Interviewer: The target is a PAS fold-4 domain-containing protein from a Planctomycetales bacterium.

Target sequence: MTNSNHAGLVVTYAIDHADKLVNVNEEWTRFAQENEGGTRLHPESVIGQSLWTFVREDTLQQLYQQLVTTVRQSHVQVNFDFRCDSPRFRRHMHMTMTPREDNHVQFTSVTTRIETRNDGLRAAAAFTGVTHVTRCSICNLYKLSDGRWSEVAAALDQDGLLNSNQRPRLIWGVCNPCKERLAATT

Starting minibinder: MLKEELEDFKEVYRELKEEEKELIEKGEGYNPIAPSANDSLHVQDFLEAAKVNIRALAEELGDDEIEDFF

Predicted starting complex, target first:
């Protein structure tokens, strides 16, 4: 059970010219510990590693790489909102990527709002055959079979995200609205 | 049919709990770099959804002891 539930938390980390992590702040450590990140996220374990070890989903990785390239080449700051939900909380967060000396890039992630998730996970209607469900890495919404993106409760109600014969496999992706939104920051 | 469905959801819940345990033991849970895509988040949403379904089926069946399963 995760209880990182206060607004104003500021996590920072930075990468060098080769995209390797070179520093993290104290809030990084607290965030990872409070959200069950394990020893793999301790500062001594992450410094020197490539940022892309931690951004494993291809679409999100490509988006971040494009943003980092823009920050370096145009010497501009980029900003965007994203979600980092836990089962009990919707966490609204804000990312800032800032150019620094020697082609370093600093990332600042601020928790701006936390809401309790009580949108009613309800018993699903009888449902057949969903084997995959896509979730957006940026806004955390689930893709419905009709192409809309929704919170988990509506996905359970409409598409039967879970059934008694098998659970669906989750696929992380990035929804088109979030792709467009991130592209517009540059 | 309801009783079979309840037992099937219990098995789904057990499988999800085992997956959650494995992710936590590997330290592949929540990470601050890409917090919106943490590997454990989908398992936790699915666990909660399975629990809701199990409770609803148990209520329809009059199973007053279902909380002992959890």
């Amino acid at each position: 059970m995760t209880n990182s539930n206060h607004a104003g938390l500021v996590v920072t980390y930075a990468i060098d010219h080769a995209d390797k992590l070179v520093n993290v702040n104290e809030e990084w450590t607290r965030f990872a510990q409070e959200n069950e990140g394990g020893t793999r996220l301790h500062p001594e374990s992450v410094i020197g590693q490539s940022l892309w070890t931690f951004v494993r989903e291809d679409t999100l990785q490509q988006l971040y790489q494009q943003l980092v390239t823009t920050v370096r080449q145009s010497h501009v700051q980029v900003n965007f909102d994203f979600r980092c939900d836990s089962p009990r909380f919707r966490r609204h967060m804000h990312m800032t990527m800032t150019p620094r000396e020697d082609n370093h890039v600093q990332f600042t992630s601020v928790t701006t709002r936390i809401e309790t998730r009580n949108d009613g996970l309800r018993a699903a209607a009888a449902f057949t055959g969903v084997t995959h469900v896509t979730r957006c890495s940026i806004c955390n919404l689930y893709k419905l079979s009709d192409g809309r993106w929704s919170e988990v409760a509506a996905a359970l109600d409409q598409d039967g995200l879970l059934n008694s014969n098998q659970r669906p496999r989750l696929i992380w992706g990035v929804c088109n609205p979030c792709k467009e939104r991130l592209a517009a920051t540059t | 049919m309801l009783k079979e469905e309840l037992e099937d959801f219990k098995e789904v819940y057990r499988e999800l709990k085992e997956e959650e345990k494995e992710l936590i033991e590997k330290g592949e849970g929540y990470n601050p770099i890409a917090p919106s895509a943490n590997d454990s988040l989908h398992v936790q949403d699915f666990l909660e959804a399975a629990k809701v379904n199990i409770r609803a089926l148990a209520e329809e069946l009059g199973d007053d002891e279902i909380e002992d399963f959890f």

All structures and binding outcomes here are computed, not measured.

What does D8T/Y30I/N38W/V52K do to the binder?

Designer: It gives a poorer predicted binder, so the starting design remains the parent. The variant cannot be placed reliably on the target. In the parent, Y30 lies against target F31, N35 and C84 and hydrogen-bonds to R91 and the C84 backbone. Isoleucine has neither the ring nor the hydroxyl for that job, though the other substitutions may share the blame.

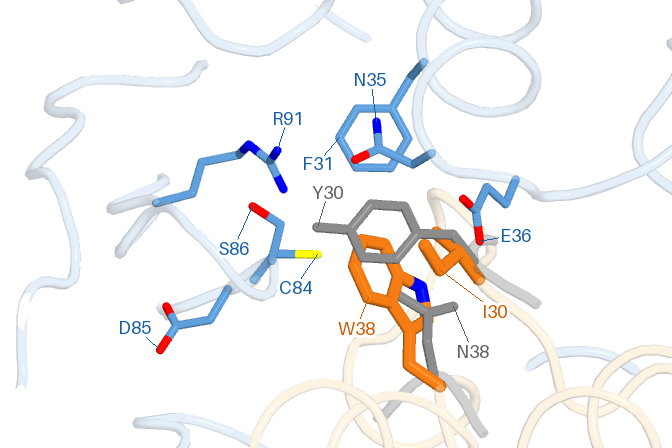
Y30I and N38W near target F31, N35, C84 and R91, with old side chains gray, new ones orange and target residues blue. Only one of the repeated predictions is pictured each time, with dashes for its possible hydrogen bonds; only those that persist from model to model count as bonds in the text.

Interviewer: How about D8Q/F9Y/R14K/D39R?

Designer: Predicted binding is about the same, and the parent stays. Binder Q8 adds a hydrogen bond to target S164, while Y9 keeps only target L162 of the L162 to S164 stretch that phenylalanine touches. That gain and loss may offset each other. Binder K14 has no lasting contact, and R39 only grazes target W172.

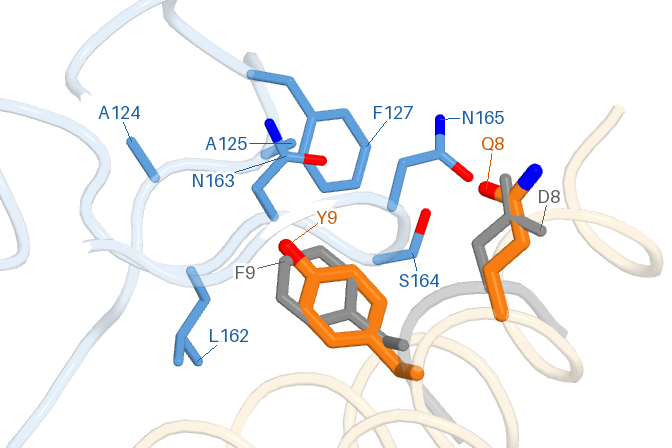
F9Y and D8Q beside target L162, N163 and S164.

Interviewer: And E19N/I24V/S36G/H42Y?

Designer: This is expected to make little difference and is not kept. Binder N19 gives up a salt bridge to target R167, and G36 loses hydrogen bonds to target S137 and N140. Binder Y42 stays on target L170 and adds a hydrogen bond to the P168 backbone. Either that compensates or the lost bonds matter little.

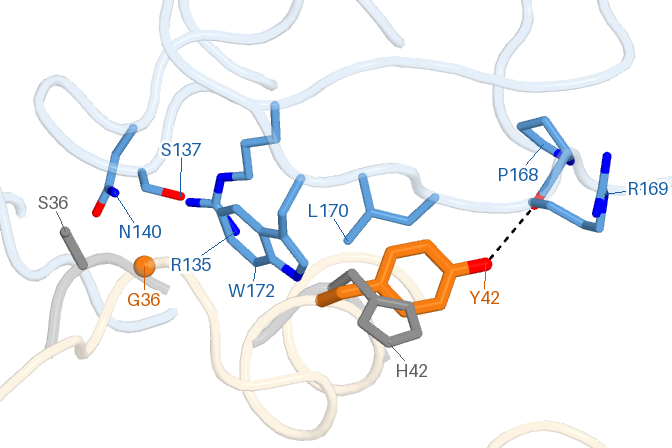
S36G and H42Y with target S137, N140, P168 and L170.

Interviewer: What comes of I33V/D45E?

Designer: It is a better predicted binder and becomes the parent. Binder residue 33 sits in a loop, reaching into a hydrophobic pocket of target Y13, W28, L51 and F54. Valine keeps those contacts but loses isoleucine's touch on target L21. In the binder's second helix, E45 preserves the salt bridges to target R117 and R135 and now reaches P87, although it approaches the negative D85. Easier pocket fit or the longer acid could explain the gain.

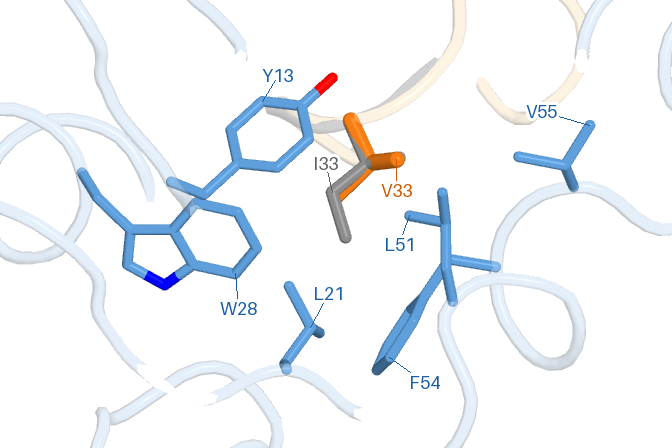
I33V among target Y13, W28, L51 and F54.

Interviewer: What about D8N/N31S/V33I/N53T?

Designer: Together these are expected to hurt, so the parent stands. Binder I33 occupies the same pocket but lacks the backbone hydrogen bond to target Y13. Binder S31 trades a hydrogen bond to the target F54 backbone for contact with L41. Where binder N53 bonds to target L121, R122 and A123, threonine holds only A123. Weaker hydrogen bonding is a plausible cause, with no substitution singled out.

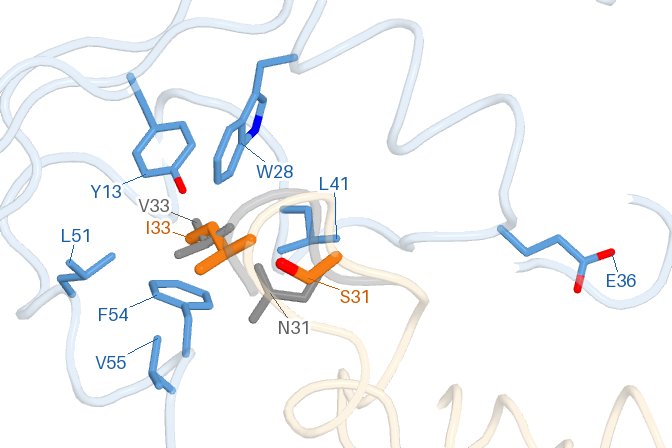
V33I and N31S near target Y13, W28, L41 and F54.

Interviewer: How does F9W/V12I/N31S/F46M fare?

Designer: It is expected to help, and all four are carried forward. On the binder's first helix, the larger W9 keeps target A123 and L162 and spreads onto N163 and S164, while I12 extends to target Q166. Binder M46 retains target L161 and L162 but leaves Y142, and S31 again drops the bond to target F54. Fuller coverage around target L162 may be the benefit.

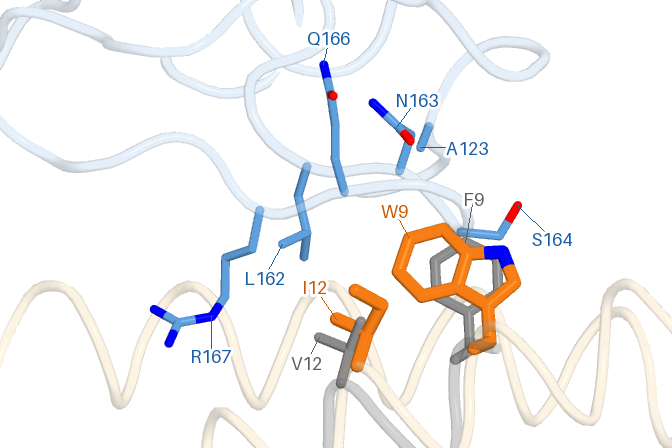
V12I and F9W against target A123, L162, S164 and Q166.

Interviewer: What happens with A37W/Q44V/A50M/N53E?

Designer: That is a far poorer predicted binder, and it is dropped. No trustworthy bound arrangement emerges, so only the parent offers clues. Its small A37 rests against target W172, where tryptophan might not fit. Its N53 hydrogen-bonds to the target backbone at L121 and A123, and glutamate cannot donate hydrogen bonds as an amide can.

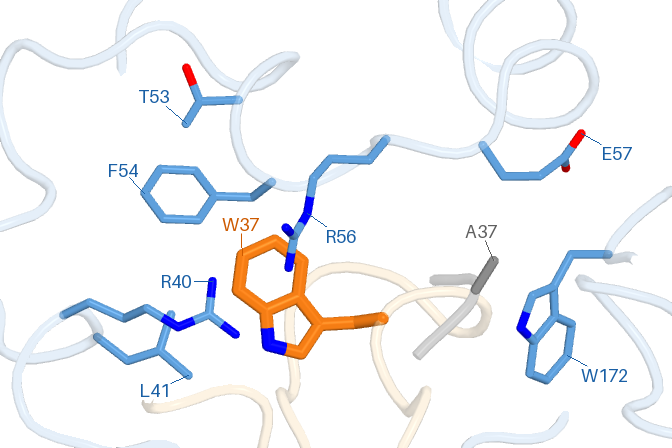
A37W with target F54, R56, E57 and W172.

Interviewer: And A34P/D39P/L41Q/D68K?

Designer: This variant is a far better predicted binder and takes over as parent. Binder A34 hardly meets the target, whereas P34 settles against target F82 and C84, and neighbouring P35 gains a backbone hydrogen bond to target Y64. Proline restricts the backbone and may hold the loop in a suitable shape. Binder Q41 replaces leucine's contact on target S86 with hydrogen bonds to N140 and the D85 backbone, suiting that polar patch. Binder P39 loses a hydrogen bond to target W172, and K68 makes no lasting contact. P34 and Q41 seem the likeliest contributors, though neither is tested alone.

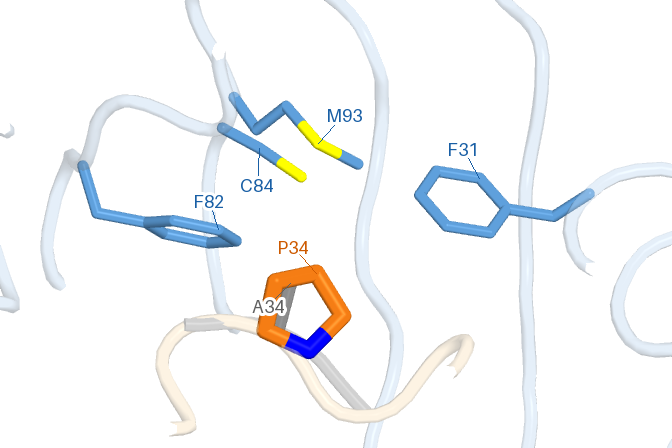
A34P beside target F31, F82, C84 and M93.

Interviewer: What is the prediction for D8M/E19P/P34Q/P35F?

Designer: It is expected to hurt badly, leaving the parent in place. The variant has no reliable modelled position. It removes both prolines at 34 and 35, including the one nestled among target Y64, F80, F82 and I138, and puts a proline into the binder's first helix. Either a reshaped loop or a disturbed helix could be responsible.

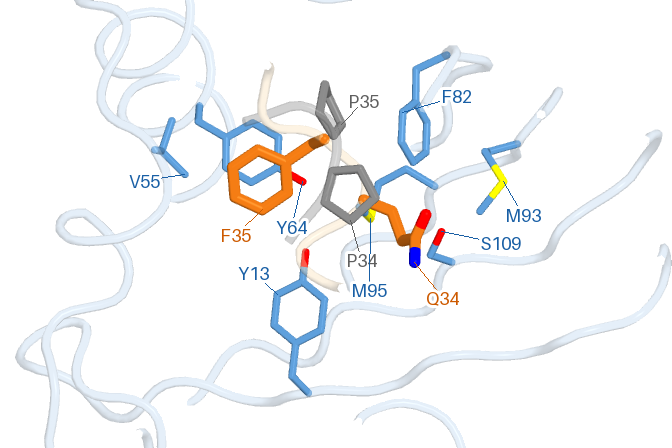
P35F and P34Q near target Y13, Y64, F82 and M93.

Interviewer: How about G27V/E48Y?

Designer: The result is a poorer predicted binder, which is set aside. Binder V27 gains a backbone hydrogen bond to target R56, and Y48 extends from target P87 to R88 and L121. However, binder Y30 loses its packing against target F31 and C84. The added contacts may come at the cost of the loop's seating.

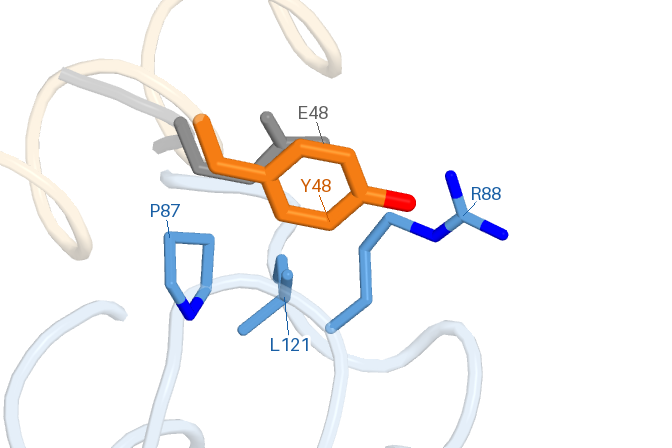
E48Y with target P87, R88 and L121.

Interviewer: What does I24L/S31N/V33I/Q41L do?

Designer: It makes a far poorer predicted binder, so nothing is kept. Binder N31 and I33 touch the same target residues as their predecessors, and L24 has no lasting contact. The clearest change is at binder 41, where leucine lies against target D85, S86 and R135 but cannot form glutamine's hydrogen bonds. That suggests a preference for a polar side chain, although extra bulk at 33 may also count.

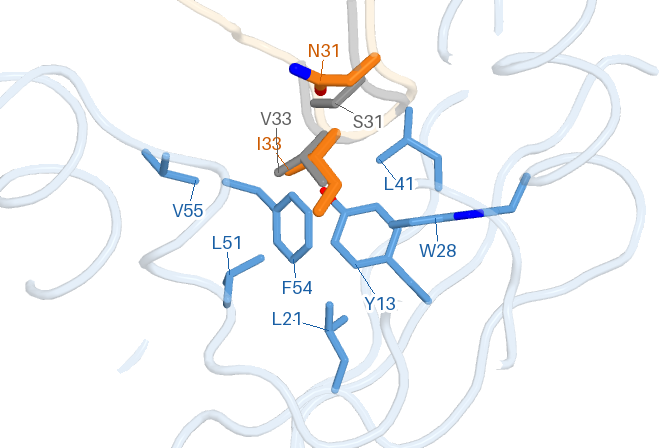
V33I and S31N among target Y13, W28, L41 and F54.

Interviewer: And E28T/E48K?

Designer: The pair is expected to hurt a great deal and is discarded. Binder T28 loses the salt bridge to target R56. Binder K48 bonds to the target P87 backbone and touches L121, but brings positive charge toward target R117. Binder Y30 also loses hydrogen bonds to target D85 and R91. This variant alone cannot separate those effects.

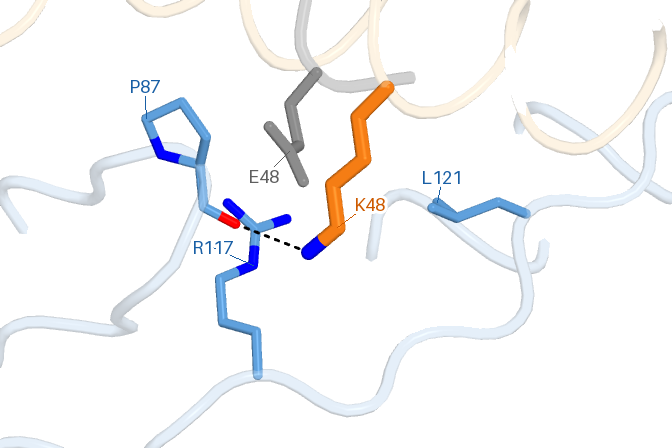
E48K near target P87, R117 and L121.

Interviewer: Where does E19Q/G27E/S31R/P34Y lead?

Designer: To a far poorer predicted binder, and the parent is retained. Binder Y34 leaves the proline's site on target F82 and C84 for Y13, W28, F54 and V55, around the pocket that binder V33 uses. This suggests a rearranged loop, which new hydrogen bonds from E27 to target R40 and from R31 to target N35 apparently cannot offset. Binder Q19 also forfeits the salt bridge to target R167.

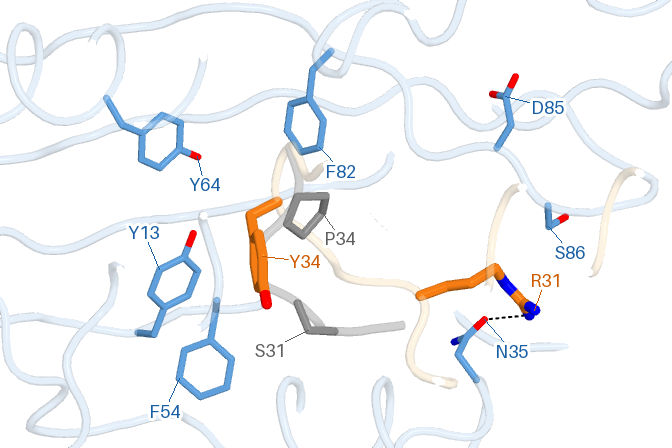
P34Y and S31R with target Y13, N35, F54 and F82.

Interviewer: What about G29V/S36E?

Designer: These are expected to hurt and are not adopted. The parent's S36 makes a backbone-to-backbone hydrogen bond with target R56, whereas E36 lies against target M93, a hydrophobic partner ill suited to a charge. Binder V29 only brushes the target, but losing glycine may restrict how the loop turns.

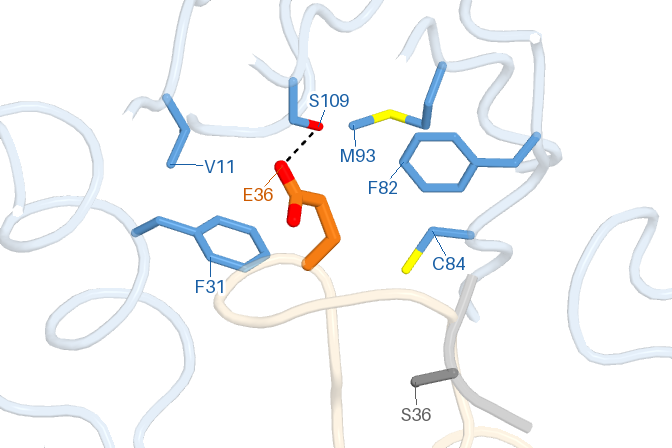
S36E near target F31, F82 and M93, with the old binder laid onto the new pose.

Interviewer: How does A37H/E48R turn out?

Designer: It is a far poorer predicted binder, so the parent stays. Binder H37 loses both alanine's packing and its backbone hydrogen bond with target W172, perhaps for lack of room. Binder R48, like the earlier lysine, bonds to the target P87 backbone and touches L121. Bulk at 37 and positive charge at 48 are both suspects again.

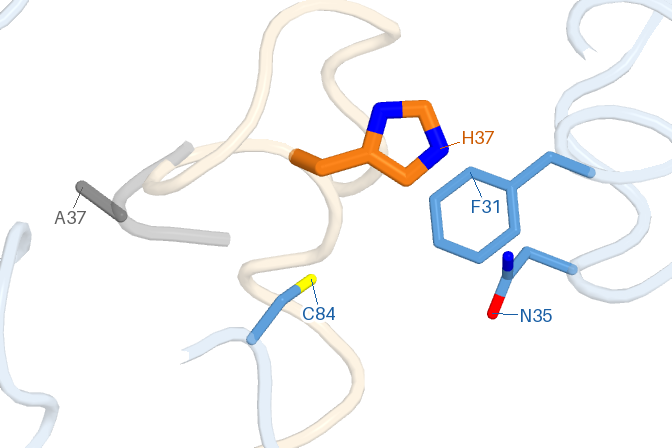
A37H with target F31, N35 and C84, the old binder superimposed on the new pose.

Interviewer: And W9F/P34S/Q41L/H42F?

Designer: This set is expected to hurt severely and is left behind. Binder F9 no longer reaches target N163 and S164, and S34 comes away from target F82 and C84. Binder L41 loses glutamine's hydrogen bonds, while F42 keeps its packing on target Y142 and L170 but lacks histidine's bonds to R135 and Y142. The losses probably accumulate.

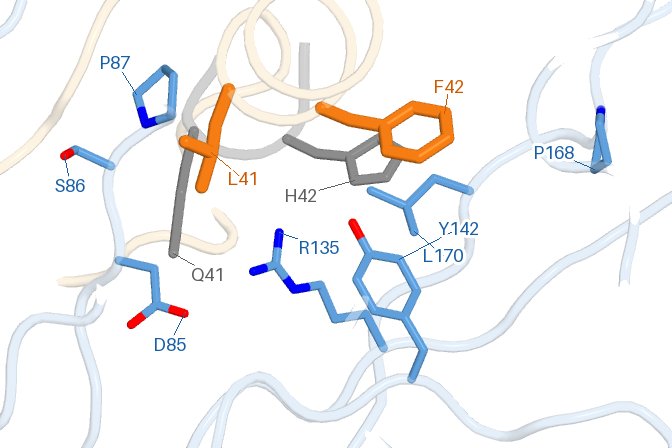
H42F and Q41L beside target D85, S86, R135, Y142 and L170.

Interviewer: What happens with E5R/E28R?

Designer: Predicted binding is essentially unchanged, and the parent is kept. Binder residue 5 only skims target S164 either way. Binder R28 still lies against target R56, although a salt bridge becomes a meeting of like charges. That bridge therefore seems dispensable, which points toward E48K, or lost packing at 28, in the earlier E28T/E48K result.

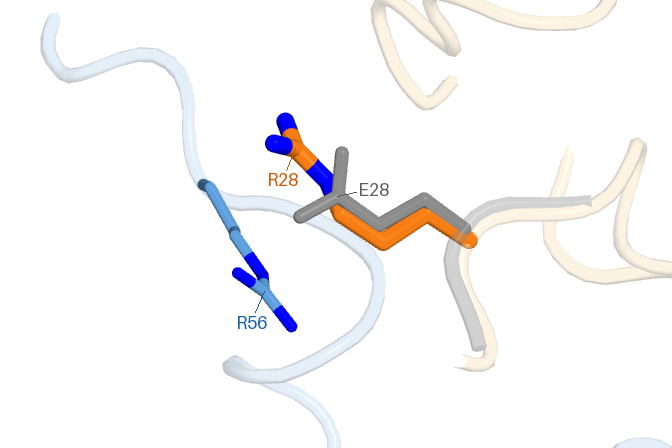
E28R beside target R56.

Interviewer: Which design is best overall?

Designer: The current parent, a far better predicted binder than the start, with a confidently modelled interface. It carries F9W/V12I/N31S/I33V/A34P/D39P/L41Q/D45E/F46M/D68K.

Final sequence: MLKEELEDWKEIYRELKEEEKELIEKGEGYSPVPPSANPSQHVQEMLEAAKVNIRALAEELGDDEIEKFF

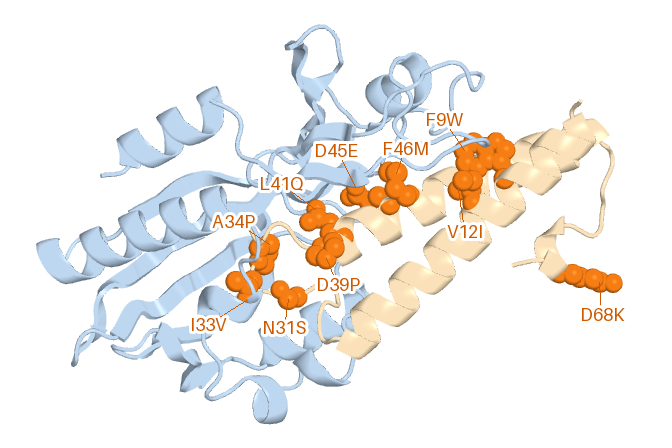
The whole final complex, target pale blue and binder pale orange, with side chains that differ from the start as orange spheres.

Interviewer: What does this target want from a binder?

Designer: The predictions favor a closely fitting loop across its aromatic surface. That means binder Y30 to pack and hydrogen-bond around target C84 and R91, P32 and V33 against target W28 and its neighbours, P34 and P35 around target F82, and a small A37 at target W172.

On the binder's second helix, they favor polar partners: Q41 for target D85 and N140, H42 for target R135 and Y142, acidic E45 for target R117 and R135, and N53 for the target backbone at L121 and A123. Hydrophobic W9, I12 and M46 on the binder cover the region around target L162.

They disfavor replacing binder Y30 or the prolines at 34 and 35, enlarging 33 or 37, putting an acid at 36, returning leucine to 41, and placing a basic or aromatic residue at 48. Because substitutions come in groups, each preference is an inference, but new contacts that unseat the loop repeatedly accompany poorer predicted binding.